The starting design was a 116-residue nanobody modelled against a CheY-subfamily two-component response regulator from Cyanophyceae.

Target sequence: MSHKQILIVDDDDTVRATVEFSLEVTTNWKILTACSGKEGLSLAQSKSPDLIILDVMMPVLDGIEVLQQLRTNISTQKIPVIFLTAKTLTQEQQKLKNLGVQGIISKPFDAINLEKQICLLLDW

Starting binder sequence: EVQLVESGGGLVQPGRSLTLSCAASGFAVSEWALGWYRQAPGKQRELVAAIIGGYTNAADSVKGRFTISRDNAKNSIYLQMNSLRPEDTALYYCAALDSRIVRWYWGQGTQVTVSS

Predicted structure:
């Protein structure tokens, strides 16, 4: 399995801890965490992760705004993004998909199978 | 009604071994994710070792020295700690995750002190 670097951006401490726990146990990937959109943007630029798992609903700078800024910066514009969202309605999820992300994972998510879900979405 | 009860902590000399136990009730250890965390004075709680599905892993600082295991018949998990160092001194917690609702449960902790 390739050594991957994953950035999780989510203001919920439990979600970040759970993503980190799941992926560190099931993979050899390196997990970076950010508790805000601003921190997420900074780490995306400085660490160049192979994937960003991005919460949609965050205070101050939400996931859609973070995605827009990632796509305007040459150093981060090609990094795959998977949204993490509590939105369950098909129309809401389709709007998110239309923003050019590699996939959507619904909250609550299955921590036991999170790695498999990511690999399916990214064809890894 | 979910409960986690740690045992097996104590005072040990550097270089020695210790086995921690965590007895679970209210769920089957085979169906949830479980781990051991530790917290030294003045430091943040950190993951030591974990088991999820068929996978196990340990933190880099203890890799090769600590091994997590599970006994489904006793509904328990264990932490085998070898080659103990003073830096391993901490309160060790058993933790369990119901991944379907993303809810963590914690034990009360068992103290491990590594000292001459």
């Amino acid at each position: 399995m390739s050594h991957k670097q994953i950035l999780i951006v989510d203001d919920d401490d439990t979600v970040r801890a759970t993503v980190e726990f799941s992926l560190e146990v099931t993979t050899n990937w390196k997990i970076l965490t950010a508790c805000s959109g601003k921190e997420g943007l900074s780490l995306a630029q400085s660490k160049s992760p192979d994937l960003i798992i991005l919460d949609v609903m965050m205070p101050v700078l939400d996931g859609i705004e973070v995605l827009q800024q990632l796509r305007t910066n040459i150093s981060t514009q090609k990094i795959p993004v998977i949204f993490l969202t509590a939105k369950t309605l098909t129309q809401e999820q389709q709007k998110l998909k239309n923003l050019g992300v590699q996939g959507i994972i619904s909250k609550p998510f299955d921590a036991i199978n999170l790695e498999k879900q990511i690999c399916l979405l990214l064809d890894w | 009604e979910v409960q986690l009860v740690e045992s097996g902590g104590g005072l040990v000399q550097p270089g020695r071994s210790l086995t921690l136990s965590c007895a679970a009730s209210g769920f089957a250890v085979s169906e949830w994710a479980l781990g051991w965390y530790r917290q030294a004075p003045g430091k943040q709680r950190e993951l030591v070792a974990a088991i999820i599905g068929g996978y196990t892993n340990a933190a880099d600082s203890v890799k090769g020295r600590f091994t997590i295991s599970r006994d489904n018949a006793k509904n328990s998990i264990y932490l085998q700690m070898n080659s103990l160092r003073p830096e391993d001194t901490a309160l060790y917690y058993c933790a369990a995750l119901d991944s379907r609702i993303v809810r963590w449960y914690w034990g009360q902790g068992t103290q491990v002190t590594v000292s001459s």

Residues are numbered sequentially along each chain, not by an antibody convention. Every structure and binding outcome described here was computed, not measured.

The binder sat across a target helix and a neighbouring loop. Its Ala33 (CDR1), Leu47 (framework), Ala50 (CDR2), Leu97 and Trp104 (both CDR3) gathered around target Phe21, and Trp104 also hydrogen-bonded to target Thr18. CDR2 covered the end of the helix, from target Glu24 to Thr26, while CDR3 reached target Pro108 and Ala111 in the loop.

Each mutant was built from and compared with the best design so far, the incumbent. Its replacements were carried forward only if it took over that role.

## Mutant 1: A33G + I52L

The predicted outcome of A33G + I52L was a large gain in binding. In CDR2, Ile52 had touched target Val25 and Ile112; Leu52 kept both and added target Phe21, Ser22 and Ala111. Gly33 largely gave up alanine's contact with target Phe21, and binder Ser99 eased away from target Ala111.

Leucine branches farther from the backbone than isoleucine, which may have helped it span helix and loop, although either replacement could have contributed. This mutant became the incumbent.

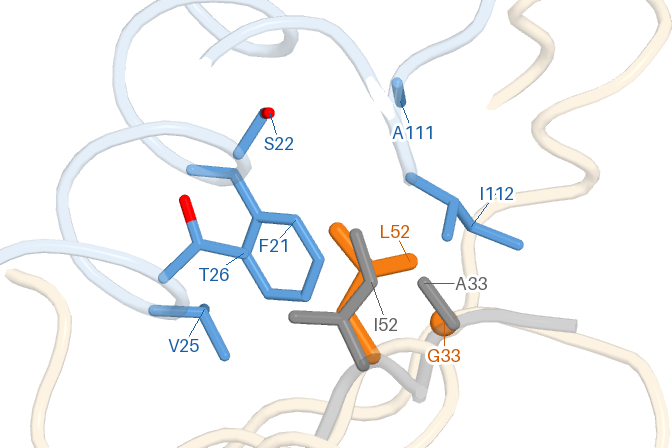
A33G + I52L near target Phe21, Ser22, Val25 and Ile112, with old side chains gray, new ones orange and target residues blue. Here and below, any dashes link polar atoms that lie close in one sampled model; the text counts only contacts that most of the models share.

## Mutant 2: Y55K

Predicted affinity following Y55K was maintained. In CDR2, Tyr55 had rested against target Val25 and Thr26, whereas lysine touched only Thr26. Binder Ala50 also lost target Val25. The aromatic ring seemed dispensable, but the incumbent stayed.

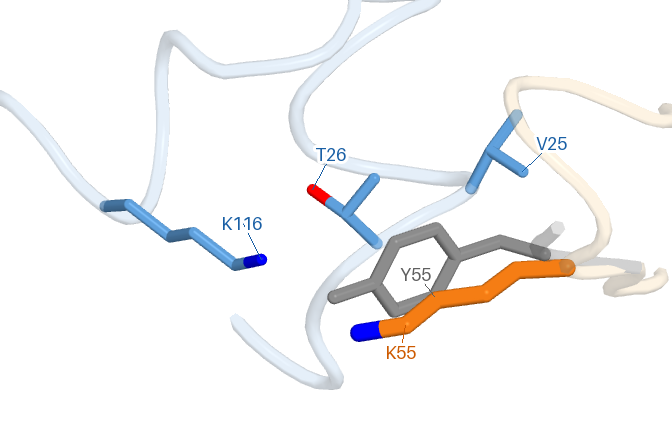
Y55K beside target Val25, Thr26 and Lys116.

## Mutant 3: S99T

Carrying S99T, the modelled complex appeared more stable than the incumbent. Ser99 in CDR3 had only grazed target Phe109, Ala111 and Ile112, and threonine merely grazed the latter two, so the contacts did not explain the gain. Its branched side chain may have steadied CDR3. S99T was carried forward.

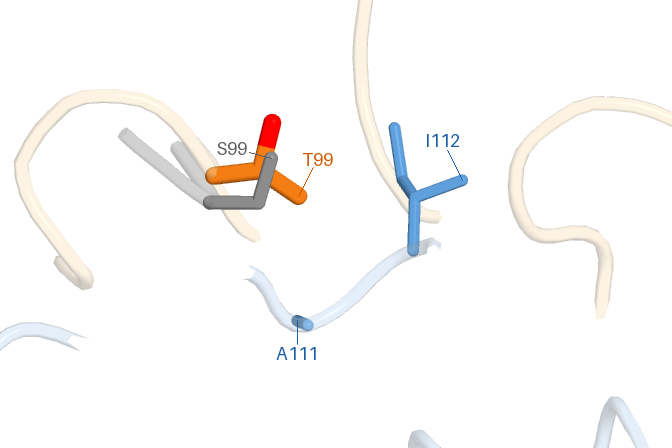
S99T beside target Ala111 and Ile112.

## Mutant 4: Y55N + T56M

Y55N + T56M produced no real change in predicted binding. Asn55 lay against target Thr26 as tyrosine had, and Met56, like threonine, only brushed target Val25. These CDR2 positions appeared tolerant of quite different chemistry, and neither replacement was kept.

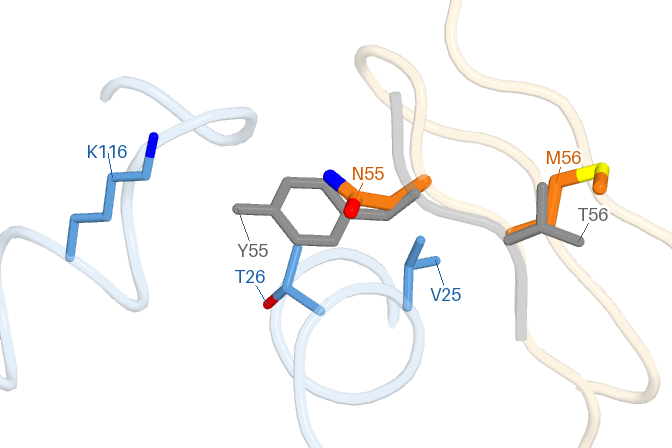
Y55N + T56M near target Val25, Thr26 and Lys116.

## Mutant 5: N57V + W104H

Computed affinity fell sharply following N57V + W104H. In the incumbent, Asn57 of CDR2 hydrogen-bonded to the backbone of target Glu24 and Thr27, while Trp104 engaged target Thr18 and Phe21. The mutant could not be placed reliably, leaving its contacts unknown. Valine lacks asparagine's polar amide and histidine offers less surface than tryptophan, so either could have been responsible.

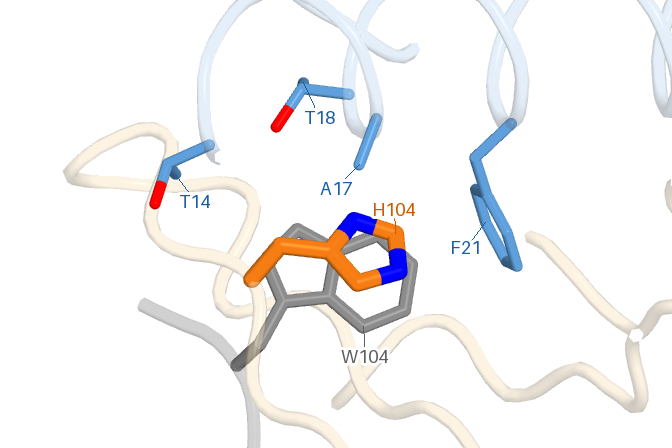
W104H with target Thr14, Ala17, Thr18 and Phe21.

## Mutant 6: L34I + L52I

With L34I + L52I, the modelled complex appeared far less stable than the incumbent. Ile52 retained target Phe21, Val25 and Ile112 but lost Ser22. Position 34 in CDR1 scarcely met target Phe21 with either side chain. The lost contact fitted a preference for leucine's shape at 52, though L34I might also have disturbed the binder's internal packing.

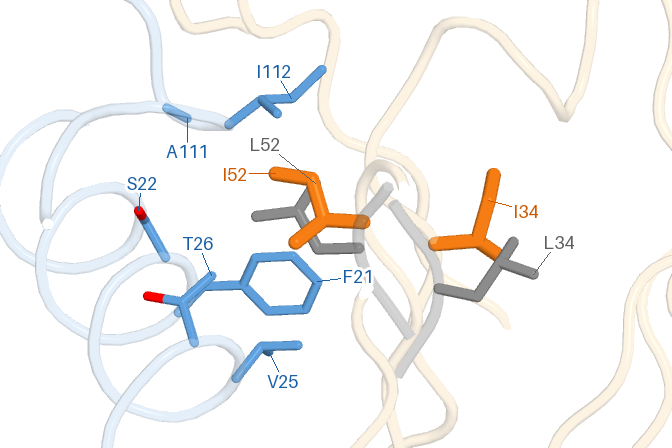
L34I + L52I with target Phe21, Ser22, Val25 and Ile112.

## Mutant 7: N57L + W104I

The predicted outcome of N57L + W104I was a large loss of binding. Leu57 lay against target Glu24 and Val25 without asparagine's hydrogen bonds. Ile104 touched target Thr14 and Ala17 instead of Thr18 and Phe21. New contacts elsewhere, including binder Tyr37 against target Phe21, evidently did not compensate.

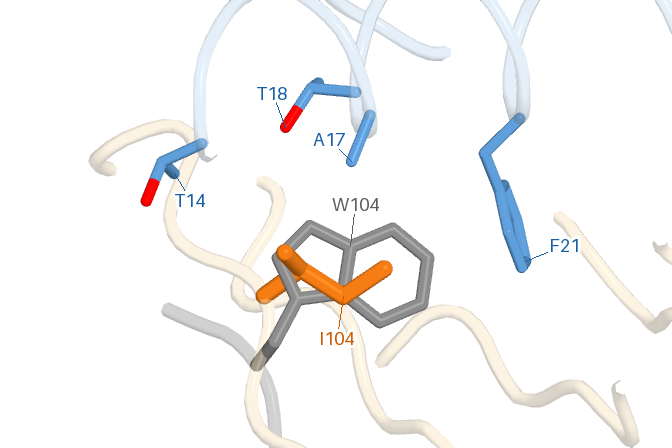
W104I with target Thr14, Ala17, Thr18 and Phe21.

## Mutant 8: N57L

Predicted affinity decreased following N57L alone. Leucine again touched target Glu24 and Val25, but the hydrogen bonds to the backbone of Glu24 and Thr27 were gone. Helix ends often expose backbone groups that a hydrocarbon side chain cannot satisfy, a likely reason for the loss. The milder decline than in mutant 7 suggested that W104I had carried its own cost.

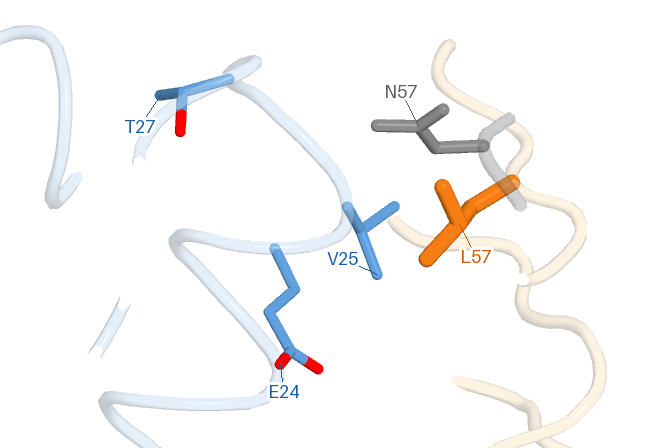
N57L beside target Glu24, Val25 and Thr27.

## Mutant 9: Y55L + W104F

Carrying Y55L + W104F, the complex was predicted to be much less stable than the incumbent. Leu55 made only glancing contact with target Val25 and Thr26. Phe104 packed against target Ala17, Thr18 and Phe21 but, lacking tryptophan's ring NH, lost the hydrogen bond to Thr18. Earlier tolerance at binder position 55 made W104F the likelier cause, though it was not isolated.

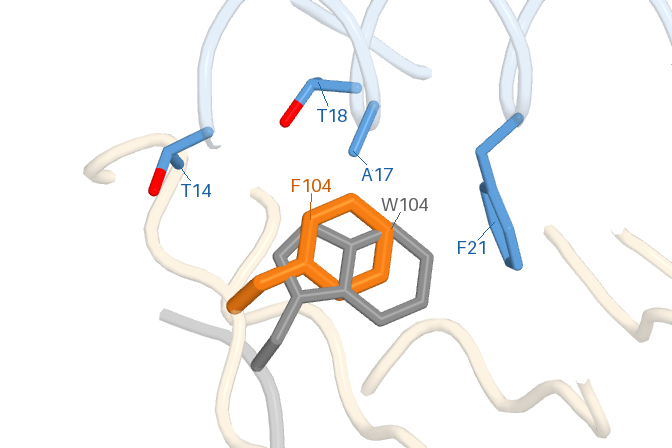
W104F with target Ala17, Thr18 and Phe21.

## Mutant 10: L52F + W104L

L52F + W104L brought a large loss of predicted binding. No dependable arrangement emerged to show what became of Leu52's contacts between target Phe21 and Ile112, or Trp104's with target Thr18 and Phe21. Phenylalanine may have crowded the first site, while leucine could not supply a side-chain hydrogen bond at the second.

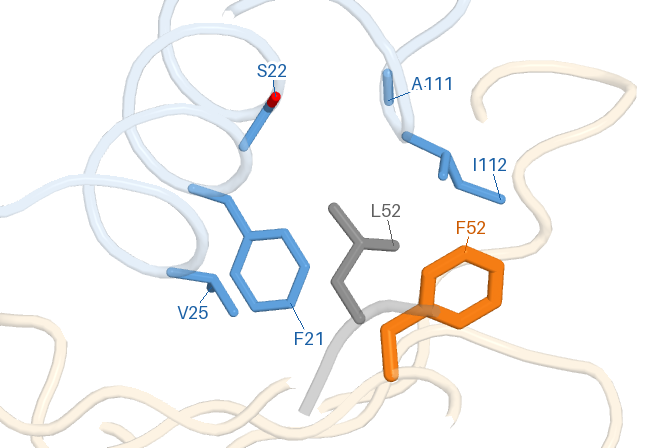
L52F laid onto the incumbent's pose, with target Phe21, Ser22, Val25 and Ile112.

## Mutant 11: N57W + W104M

Computed affinity dropped steeply following N57W + W104M. Trp57 kept a hydrogen bond to the backbone of target Glu24 but not Thr27. Met104 touched target Ala17 and Phe21 without bonding to Thr18. Binder Tyr37, Thr99 and Val102 gained contacts, as in mutant 7, again suggesting that extra packing was a poor substitute for the lost interactions.

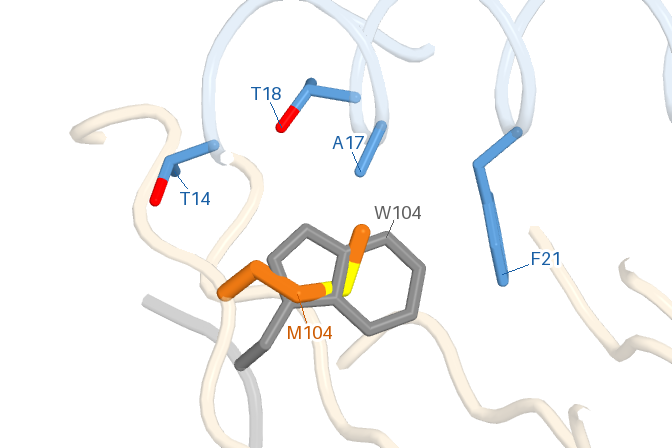
W104M with target Ala17, Thr18 and Phe21.

## Mutant 12: N57S + L97Y

With N57S + L97Y, the modelled complex appeared far less stable than the incumbent. Its geometry was too uncertain to assign contacts. Serine may have been too short to reach the target backbone as Asn57 did, or tyrosine too bulky for Leu97's place against target Phe21.

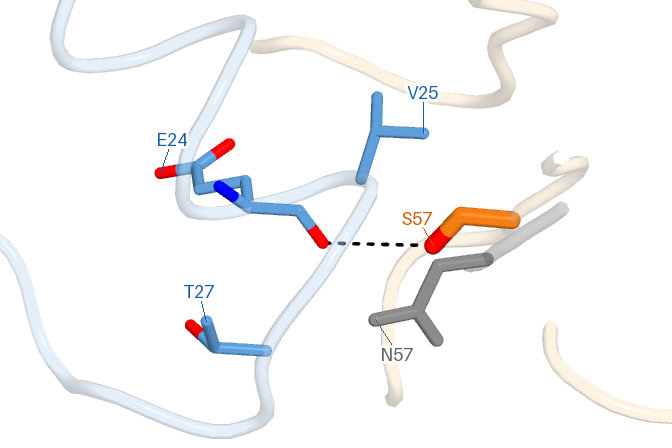
N57S with target Glu24, Val25 and Thr27.

## Mutant 13: V102N + R103V

The predicted outcome of V102N + R103V was a gain in binding. In CDR3, Val102 had leaned on target Thr18. Asn102 preserved that contact, added target Pro108 and hydrogen-bonded to the backbone of target Phe109. Nearby, binder Thr99 settled against target Ala111 and Ile112 and formed a backbone-to-backbone hydrogen bond with Ala111.

The new amide plausibly fastened CDR3 to the target loop. Neither Arg103 nor Val103 made a lasting target contact, but an indirect contribution remained possible. Both replacements entered the incumbent.

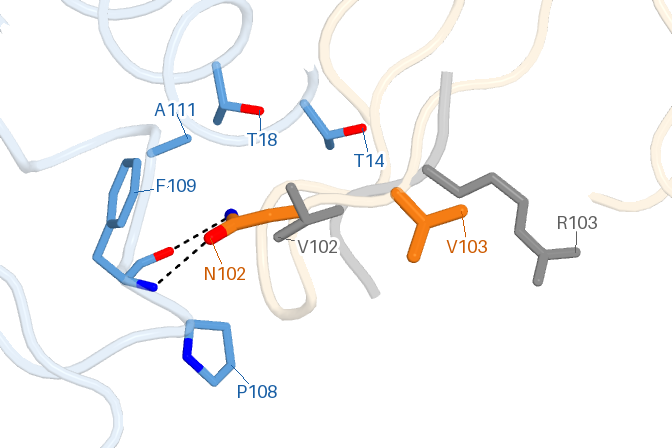
V102N + R103V near target Thr18, Pro108, Phe109 and Ala111.

## Mutant 14: A50E

Predicted affinity decreased greatly following A50E. Glutamate retained alanine's contacts with target Phe21 and Val25 but brought a negative charge close to target Glu24. Repulsion, together with the cost of pressing a charged group against a hydrophobic patch, probably explained the loss.

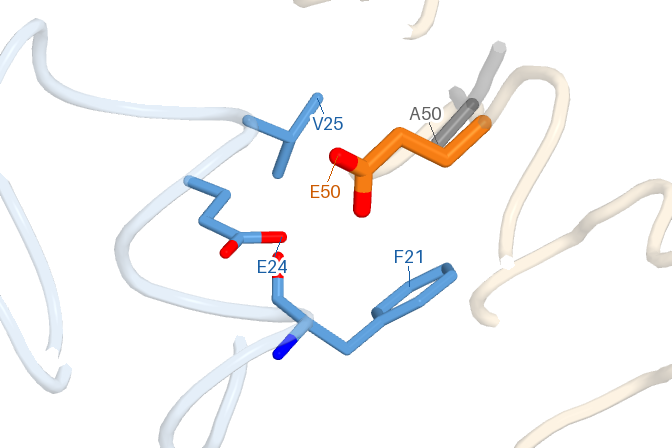
A50E beside target Phe21, Glu24 and Val25.

## Mutant 15: W104V

Carrying W104V, the modelled complex appeared much less stable than the incumbent. Valine reached only target Ala17, giving up the hydrogen bond to Thr18 and the packing against Phe21. Among other shifts, binder Leu47 moved from target Phe21 to Glu24, and binder Thr99 lost its hydrogen bond with target Ala111. This single replacement supported what the paired ones had suggested: tryptophan's broad ring and hydrogen-bond donor probably anchored the interface.

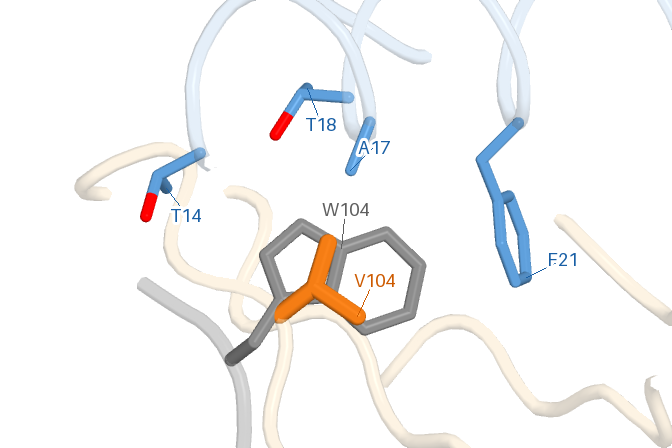
W104V with target Ala17, Thr18 and Phe21.

## Mutant 16: L52H

The computed outcome of L52H was a large loss of binding. Histidine retained target Val25 but lost Phe21, Ser22 and Ile112. Binder Ala50 and Asn57 also left target Val25, while binder Leu47 gained target Glu20 and Glu24. A flat, polar ring seemed ill suited to the largely hydrophobic space that leucine had filled.

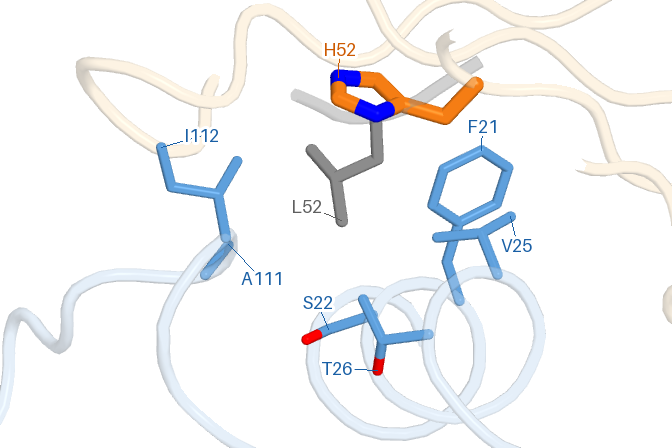
L52H with target Phe21, Ser22, Val25 and Ile112.

## Mutant 17: L52V + W104Q

Predicted affinity fell far below the incumbent's following L52V + W104Q. The binder's placement was unresolved, so new contacts could not be read. Valine probably lacked Leu52's reach across the target helix and loop, and glutamine, although able to hydrogen-bond, offered no ring for target Phe21.

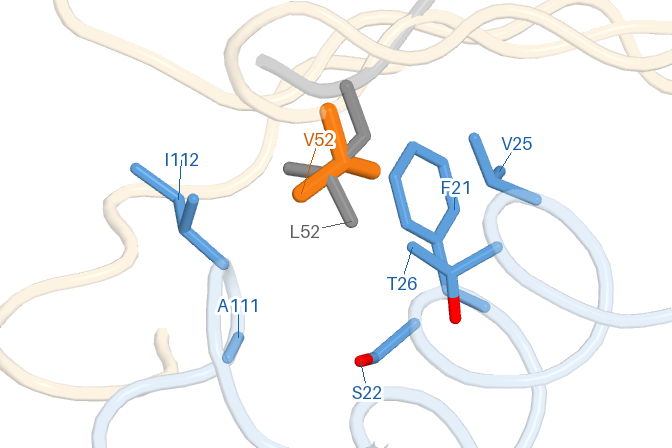
L52V with target Phe21, Ser22, Val25 and Ile112.

## What the predictions favored

The best design was mutant 13, carrying A33G + I52L + S99T + V102N + R103V. It had a confidently modelled interface and was predicted to bind far better than the start.

Final binder sequence: EVQLVESGGGLVQPGRSLTLSCAASGFAVSEWGLGWYRQAPGKQRELVAAILGGYTNAADSVKGRFTISRDNAKNSIYLQMNSLRPEDTALYYCAALDTRINVWYWGQGTQVTVSS

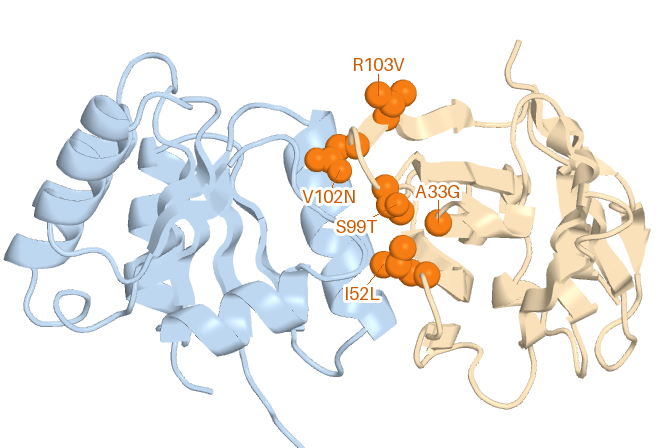
The final complex, with the target pale blue, the binder pale orange and side chains that differ from the start as orange spheres.

The predictions favored a hydrophobic centre bordered by hydrogen bonds. Binder Leu47, Ala50 and Leu97 surrounded target Phe21, Leu52 bridged from that helix to target Ile112, and Trp104 combined ring packing with a bond to target Thr18. At the edges, the preferred design met the target backbone through the amides of Asn57 and Asn102 and the backbone of Thr99. Binder positions 55 and 56 appeared more permissive.

The same predictions argued against a negative charge at binder position 50, a hydrocarbon side chain at 57, a polar or differently shaped one in place of leucine at 52, and giving up tryptophan at 104, although much of the evidence for the last two came from paired replacements.